Redesigning a helical minibinder against pseudoazurin

The starting design is a 92-residue minibinder that lays its first and third helices against pseudoazurin, a copper-binding electron carrier, here from Gammaproteobacteria. Every structure described below is a model, and every rise, fall or lack of change in affinity is calculated rather than measured.

Target sequence: MDNIKILALSLCLLLTTNINAAEHQIKMLSSNKGEMMVFDPPVLRINPGDTVKWTNANPGHNSVSINEMIPAGATAWNGQMNEEISVKFDVEGTYGYKCTPHYILGMVGLIIVGDESVNLEQAKSFALKEEAKFATNKTRFSDYFSSIK

Starting binder sequence: SELVDMAEMIREAIEDMRERLRRKSRRRSRERRRQDRKILRSLDELDEAVIEAERKMKESPDEASEEEEDEIMRLLFKFAEKLSALNEAVDQ

Here is the predicted structure of the unmutated complex.
Amino acid sequence: MDNIKILALSLCLLLTTNINAAEHQIKMLSSNKGEMMVFDPPVLRINPGDTVKWTNANPGHNSVSINEMIPAGATAWNGQMNEEISVKFDVEGTYGYKCTPHYILGMVGLIIVGDESVNLEQAKSFALKEEAKFATNKTRFSDYFSSIK
Amino acid sequence: SELVDMAEMIREAIEDMRERLRRKSRRRSRERRRQDRKILRSLDELDEAVIEAERKMKESPDEASEEEEDEIMRLLFKFAEKLSALNEAVDQ
Repeated sequence: MDNIKILALSLCLLLTTNINAAEHQIKMLSSNKGEMMVFDPPVLRINPGDTVKWTNANPGHNSVSINEMIPAGATAWNGQMNEEISVKFDVEGTYGYKCTPHYILGMVGLIIVGDESVNLEQAKSFALKEEAKFATNKTRFSDYFSSIK
Repeated sequence: SELVDMAEMIREAIEDMRERLRRKSRRRSRERRRQDRKILRSLDELDEAVIEAERKMKESPDEASEEEEDEIMRLLFKFAEKLSALNEAVDQ
């Protein structure tokens, strides 16, 4: 083996490891810009390997994945009330999530990891059935899915 | 205000849940309707508490301290949590 090939391969590995995953923040809010019970941003696009941290802008919220709205093989999450949970996203697709006590009010969000099409139609189909059950903000999932494309 | 907007959102949710439960209850057995009436009473009690909180906020907004507004907001959050639990019962 040529020492140059070993050095080039090692340098490529170093360069790829230096372009690392980003950390994103989603605020959990009781009110934002005239809307009640929202995540900000409500739709977030990230790359595989990125991390998302939910932060308490207002108390009384959590973040919980909606099992029917995450891609196969993805890890579900279940933040406790007021927990500023951090989640790493390795599996591509569409991820729906909620604030448990405020789900009935439409407190939901979407995270898109790389290629949304992996499970977009299944996630959207489930979300549309769920939002019909909301007591308020009955089109919130529909509106958020519209913003993807 | 945010407090008034929150109270109104909770009251809308209560009314929606009452309507859904009443529609379901018309097709249920006597035993299930008794359970449904208990849920409706809980929704009514919650609605009365929200109305009272809303009335106090509107009655003298200039007199409310920041501490009083924070306490009312925390109370409305607890009402929303109870609403979530009641909605699960309505959906059964």

On binder helix 1, Glu2 rests against target Ser31, Asp5 against Met36, and Met6 against Met36 and Met37. Further along, binder Met9 meets target Met36, Leu105 and Thr136, Asp16 touches Ala135 and forms a salt bridge with Lys138, and Met17 lies on Ile104. On binder helix 3, Phe77 covers target Ser30, Met37 and Pro59, while Glu81 and Ser84 sit against Pro101. Ser84 also hydrogen bonds to the backbone of target Thr100, and binder Asn87 contacts target Ile104. Each mutant is made from the current lead, initially this design, and compared with it.

1. E2L/F77L leaves predicted affinity about the same. The mutations put leucine in place of a helix 1 glutamate beside target Ser31 and a helix 3 phenylalanine over target Ser30, Met37 and Pro59. The mutant cannot be placed reliably on the target, so the new contacts are unknown. The starting design remains the lead.

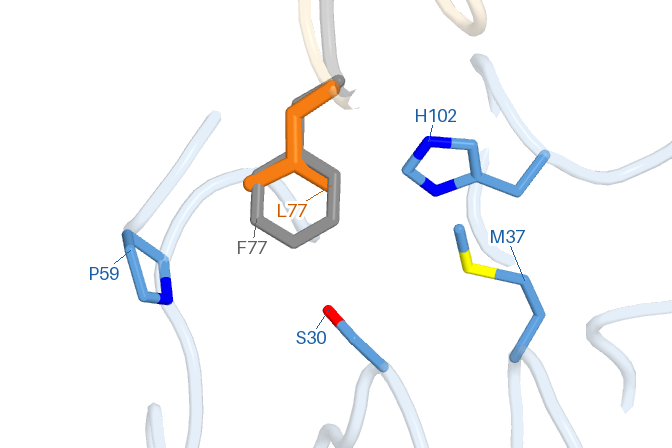
F77L near target Ser30, Met37, Pro59 and His102, with the old side chain in gray, the new one in orange and target residues in blue. Only one of the repeated predictions is pictured each time, with dashes for its possible hydrogen bonds; the text goes by what most predictions agree on, which may be fewer bonds.

2. With A80F/S84Q, predicted affinity again shows little change. Both mutations enlarge helix 3 side chains: Ala80 only grazes target Pro101, His102 and Leu105, and Ser84 bonds to the target backbone at Thr100. The modelled pose is too uncertain to show how the larger residues fit, and neither is kept.

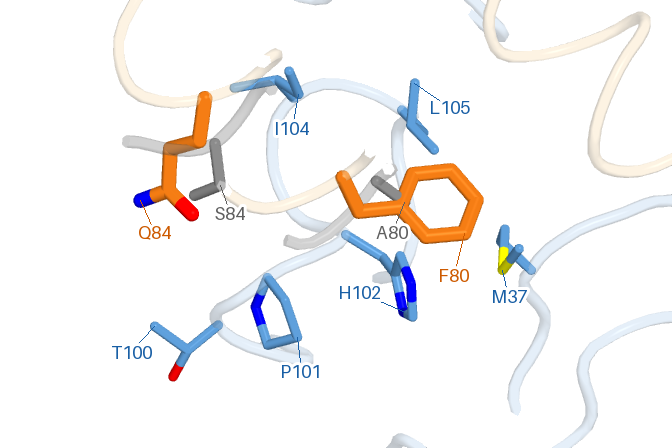
A80F/S84Q with target Thr100, Pro101, His102, Ile104 and Leu105.

3. D5R/D16F/N87Q raises predicted affinity. On helix 1, Arg5 contacts target Gly34, where the aspartate met Met36. Phe16 gives up the salt bridge to target Lys138 and spreads over Lys133, Phe134 and Ala135, while Gln87 on helix 3 keeps the contact with target Ile104. A broad aromatic face may be worth more here than an exposed ion pair, but this mutant cannot divide the credit among its mutations. All three pass into the new lead.

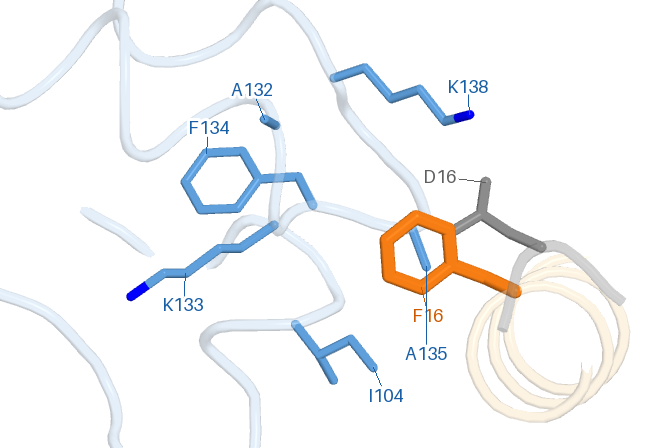
D16F beside target Ala132, Lys133, Phe134, Ala135 and Lys138.

4. Predicted affinity rises sharply with F77D. In the current lead, this helix 3 ring rests on target Ser30, whereas the aspartate hydrogen bonds to target His102. Elsewhere, binder Gln87 gains packing and a backbone hydrogen bond with target Lys133, binder Met6 trades target Met36 for Leu105, and binder Ser84 stops packing against target Pro101. A short carboxylate seems well matched to the histidine, and the wider adjustment may also contribute. This mutant becomes the lead.

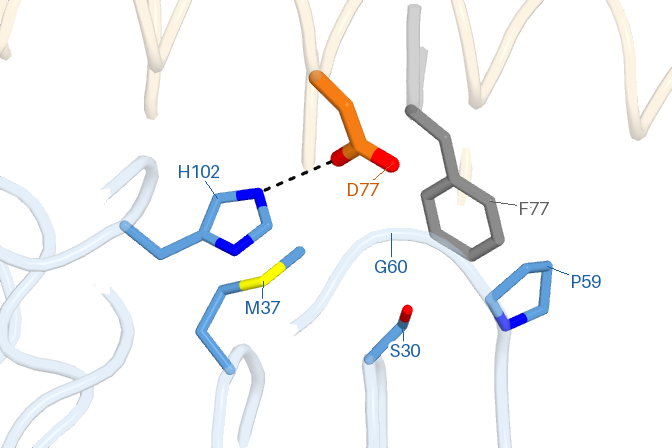
F77D among target Ser30, Met37, Pro59, Gly60 and His102.

5. F16L causes a large fall in predicted affinity. The helix 1 phenylalanine reaches target Lys133, Phe134, Ala135 and Lys138, but leucine retains only Ala135. Binder Met6 and Glu12 also lose their packing on target Leu105 and Thr136, respectively, and binder Ser84 loses a hydrogen bond to the backbone of target Pro101. Hydrophobicity alone appears insufficient here, and the ring's breadth probably matters. Phe16 stays.

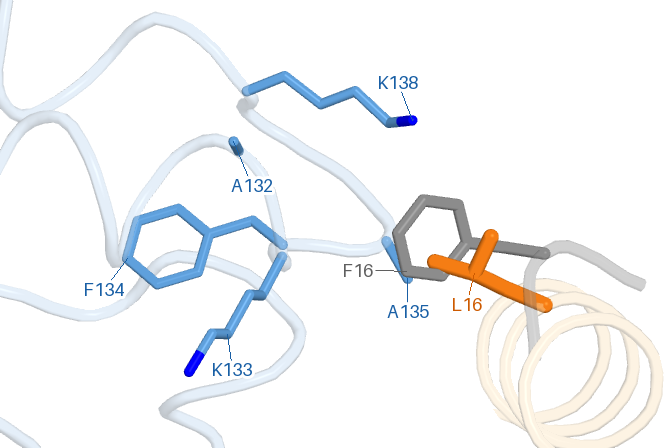
F16L against the target stretch from Ala132 to Ala135, and Lys138.

6. Predicted affinity falls steeply with A80G. The helix 3 alanine lightly brushes target Pro101, His102, Ile104 and Leu105, and glycine remains near all but Ile104. Although some packing is gained elsewhere, binder Asp77 loses its hydrogen bond to target His102, Gln87 its bond to target Lys133, and Met6 its contact with target Leu105. The methyl group may act as a spacer that seats the helix, and glycine also makes helices less stable. Ala80 is retained.

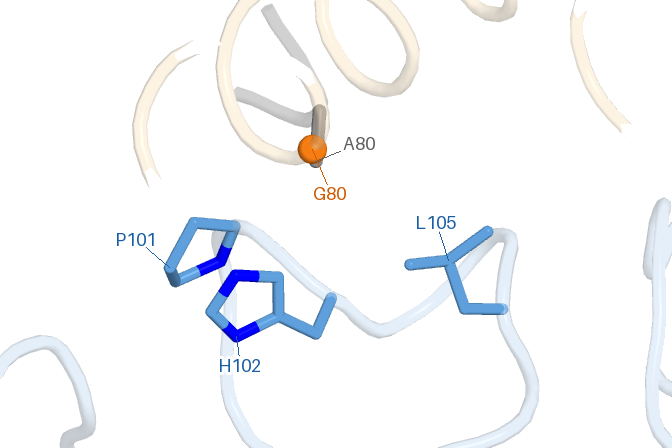
A80G facing target Pro101, His102 and Leu105.

7. For A13G/M57L/A80F, predicted affinity drops far below that of the lead. Binder Ala13 on helix 1 skims target Ile104, Leu105 and Ala135, Met57 on helix 2 has no lasting target contact, and Ala80 lies close to the target around Pro101. No dependable pose emerges. Glycine could loosen helix 1, or phenylalanine could crowd the interface, but the cause is unresolved, and A80F was part of a neutral pair in mutant 2. The lead is unchanged.

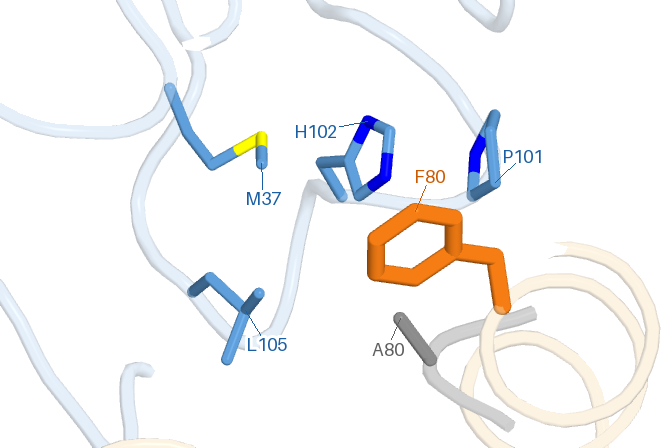
A80F, with the mutant overlaid on the earlier design's pose, near target Met37, Pro101, His102 and Leu105.

8. M17V/D77K/E81A lowers predicted affinity. Val17 on helix 1 scarcely reaches target Ile104, and Ala81 on helix 3 keeps only a faint contact with target Pro101, where the longer originals packed. Lys77 hydrogen bonds to target Ser30 and the Pro59 backbone, lies against Met37 and His102, and bonds to His102 through its own backbone. Binder Met6, Ser84 and Gln87 each lose contacts. The lysine's added interactions may fail to offset these losses, though no single mutation can be blamed. None is kept.

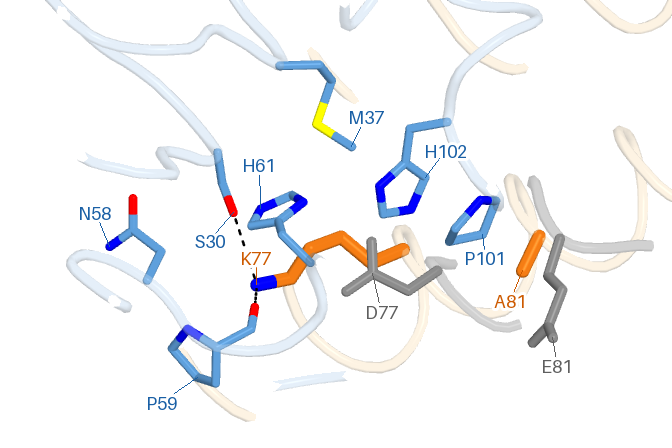
D77K/E81A with target Ser30, Met37, Pro59, Pro101 and His102.

9. Predicted affinity also falls with D91E. Near the end of helix 3, the longer glutamate packs against target Lys133, which aspartate hardly reached. However, binder Gln87 stops packing on that same lysine, Arg5 loses a hydrogen bond to the backbone of target Gly34, and Met6 leaves target Leu105. The new contact may come at the expense of more useful ones, so Asp91 remains.

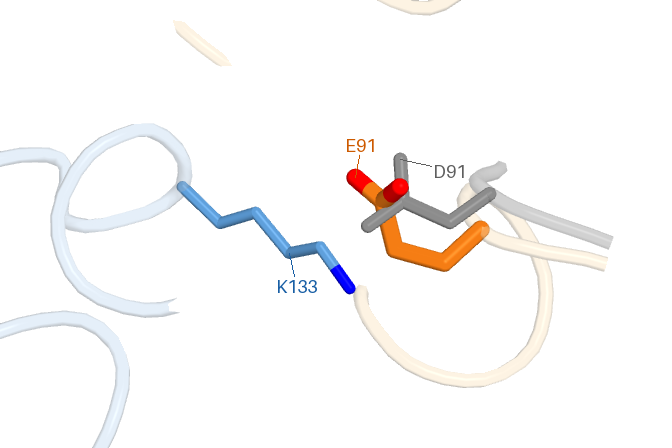
D91E next to target Lys133.

10. K58A/A89M brings a rise in predicted affinity. Neither position 58 on helix 2 nor position 89 on helix 3 makes a persistent contact with the target, before or after mutation. Binder Arg20 does gain a hydrogen bond to the backbone of target Ala132. An indirect effect on the helical bundle is possible, but local contacts do not explain the gain. Both mutations are carried forward in the new lead.

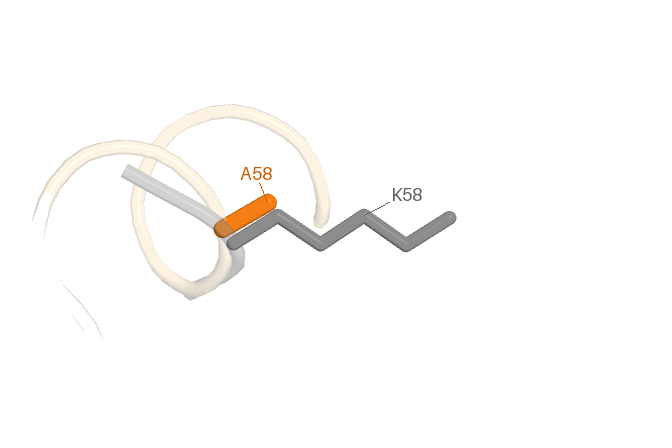
K58A, with no target residue near enough to be drawn.

11. E48A has essentially no effect on predicted affinity. Neither glutamate nor alanine at this helix 2 position engages the target steadily, so the lost charge probably matters little to the interface. The lead keeps Glu48.

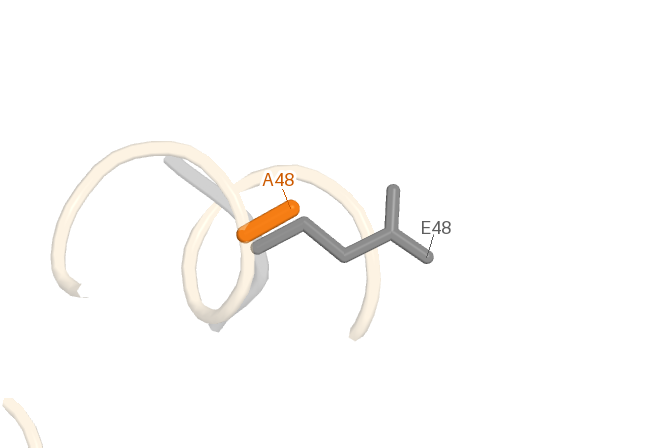
E48A, with no target residue within drawing range.

12. With Q87Y, predicted affinity falls substantially. Like glutamine, the tyrosine on helix 3 contacts target Ile104 and Lys133 and hydrogen bonds to the Lys133 backbone. The losses lie on binder helix 1: although Phe16 gains target Lys138, Arg5 and Arg20 lose their bonds to the target backbone at Gly34 and Ala132, and Met6 parts from target Leu105. The rigid ring may keep its own contacts only by shifting the binder. Gln87 stays.

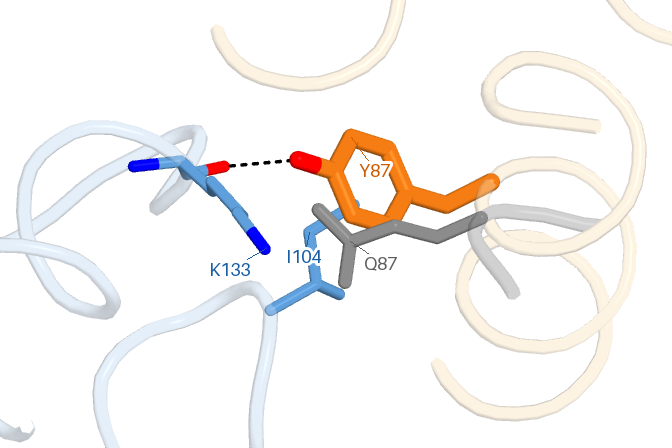
Q87Y beside target Ile104 and Lys133.

13. F16L, now made in the lead carrying K58A/A89M, again produces a large fall in predicted affinity. The helix 1 phenylalanine covers target Lys133, Phe134 and Ala135, while the leucine mutant has no trustworthy pose to inspect. The same result in two backgrounds strengthens the case for the aromatic ring, which is retained.

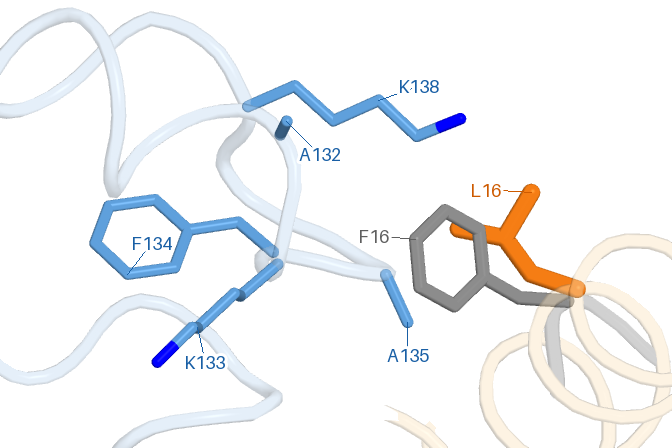
F16L, with the mutant superimposed on the earlier design's pose, near target Lys133, Phe134, Ala135 and Lys138.

14. Predicted affinity falls markedly with M9V. Valine on helix 1 still contacts target Met36 and Leu105 but misses Thr136, which methionine reached. Binder Met6 picks up target Met36, yet binder Arg5, Arg20 and Ser84 lose hydrogen bonds to the target backbone. A long, flexible side chain probably spans this patch better than a short, beta-branched one, which is also less suited to a helix. Met9 is kept.

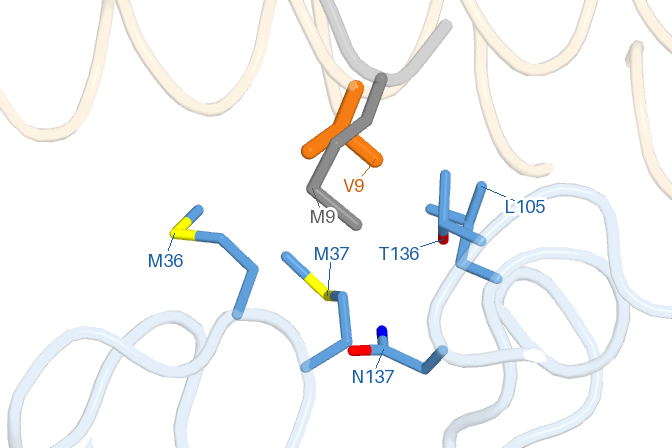
M9V among target Met36, Met37, Leu105, Thr136 and Asn137.

15. S84V increases predicted affinity. The helix 3 serine packs on target Pro101 and hydrogen bonds to the backbone at Thr100 and Pro101. Valine gives up those interactions and packs against target Ile104 instead. Covering this hydrophobic side chain appears to be worth more than the hydroxyl's bonds, which partly just replace bonds to water. The mutation is adopted.

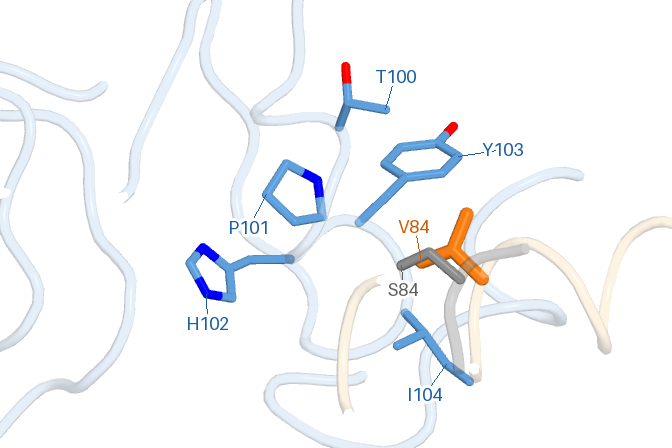
S84V with target Thr100, Pro101, His102, Tyr103 and Ile104.

Mutant 15, carrying D5R/D16F/K58A/F77D/S84V/N87Q/A89M, is the best design overall. Its predicted affinity is far above that of the starting design, and its interface is modelled with confidence.

Final binder sequence: SELVRMAEMIREAIEFMRERLRRKSRRRSRERRRQDRKILRSLDELDEAVIEAERKMAESPDEASEEEEDEIMRLLDKFAEKLVALQEMVDQ

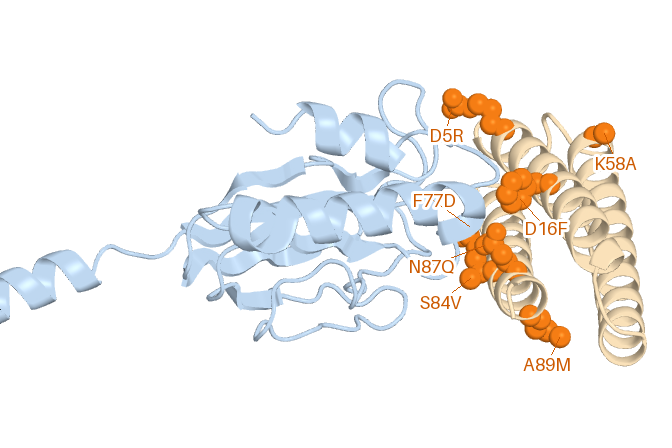
The whole final complex, with the target in pale blue, the binder in pale orange and side chains that differ from the start as orange spheres.

Against this target, the predictions favor hydrophobic coverage supported by well-placed hydrogen bonds. On binder helix 1, they favor a broad aromatic residue at position 16 over target Lys133, Phe134 and Ala135, and a long, flexible one at position 9 across target Met36, Leu105 and Thr136. On helix 3, they favor aspartate at 77 for target His102, a small alanine at 80, and valine at 84 against target Ile104, which binder Met17, Leu83 and Gln87 also surround. A slender polar side chain at 87 appears to reach the target Lys133 backbone without unsettling helix 1. Arg5, Ala58 and Met89 have support only as parts of combined mutants.

The predictions argue against leucine at binder position 16, valine at 9, glycine at 80, tyrosine at 87 and glutamate at 91. They also caution against judging a mutation by its own contacts alone, since several losing mutants keep or improve their local interactions while giving up others across the interface.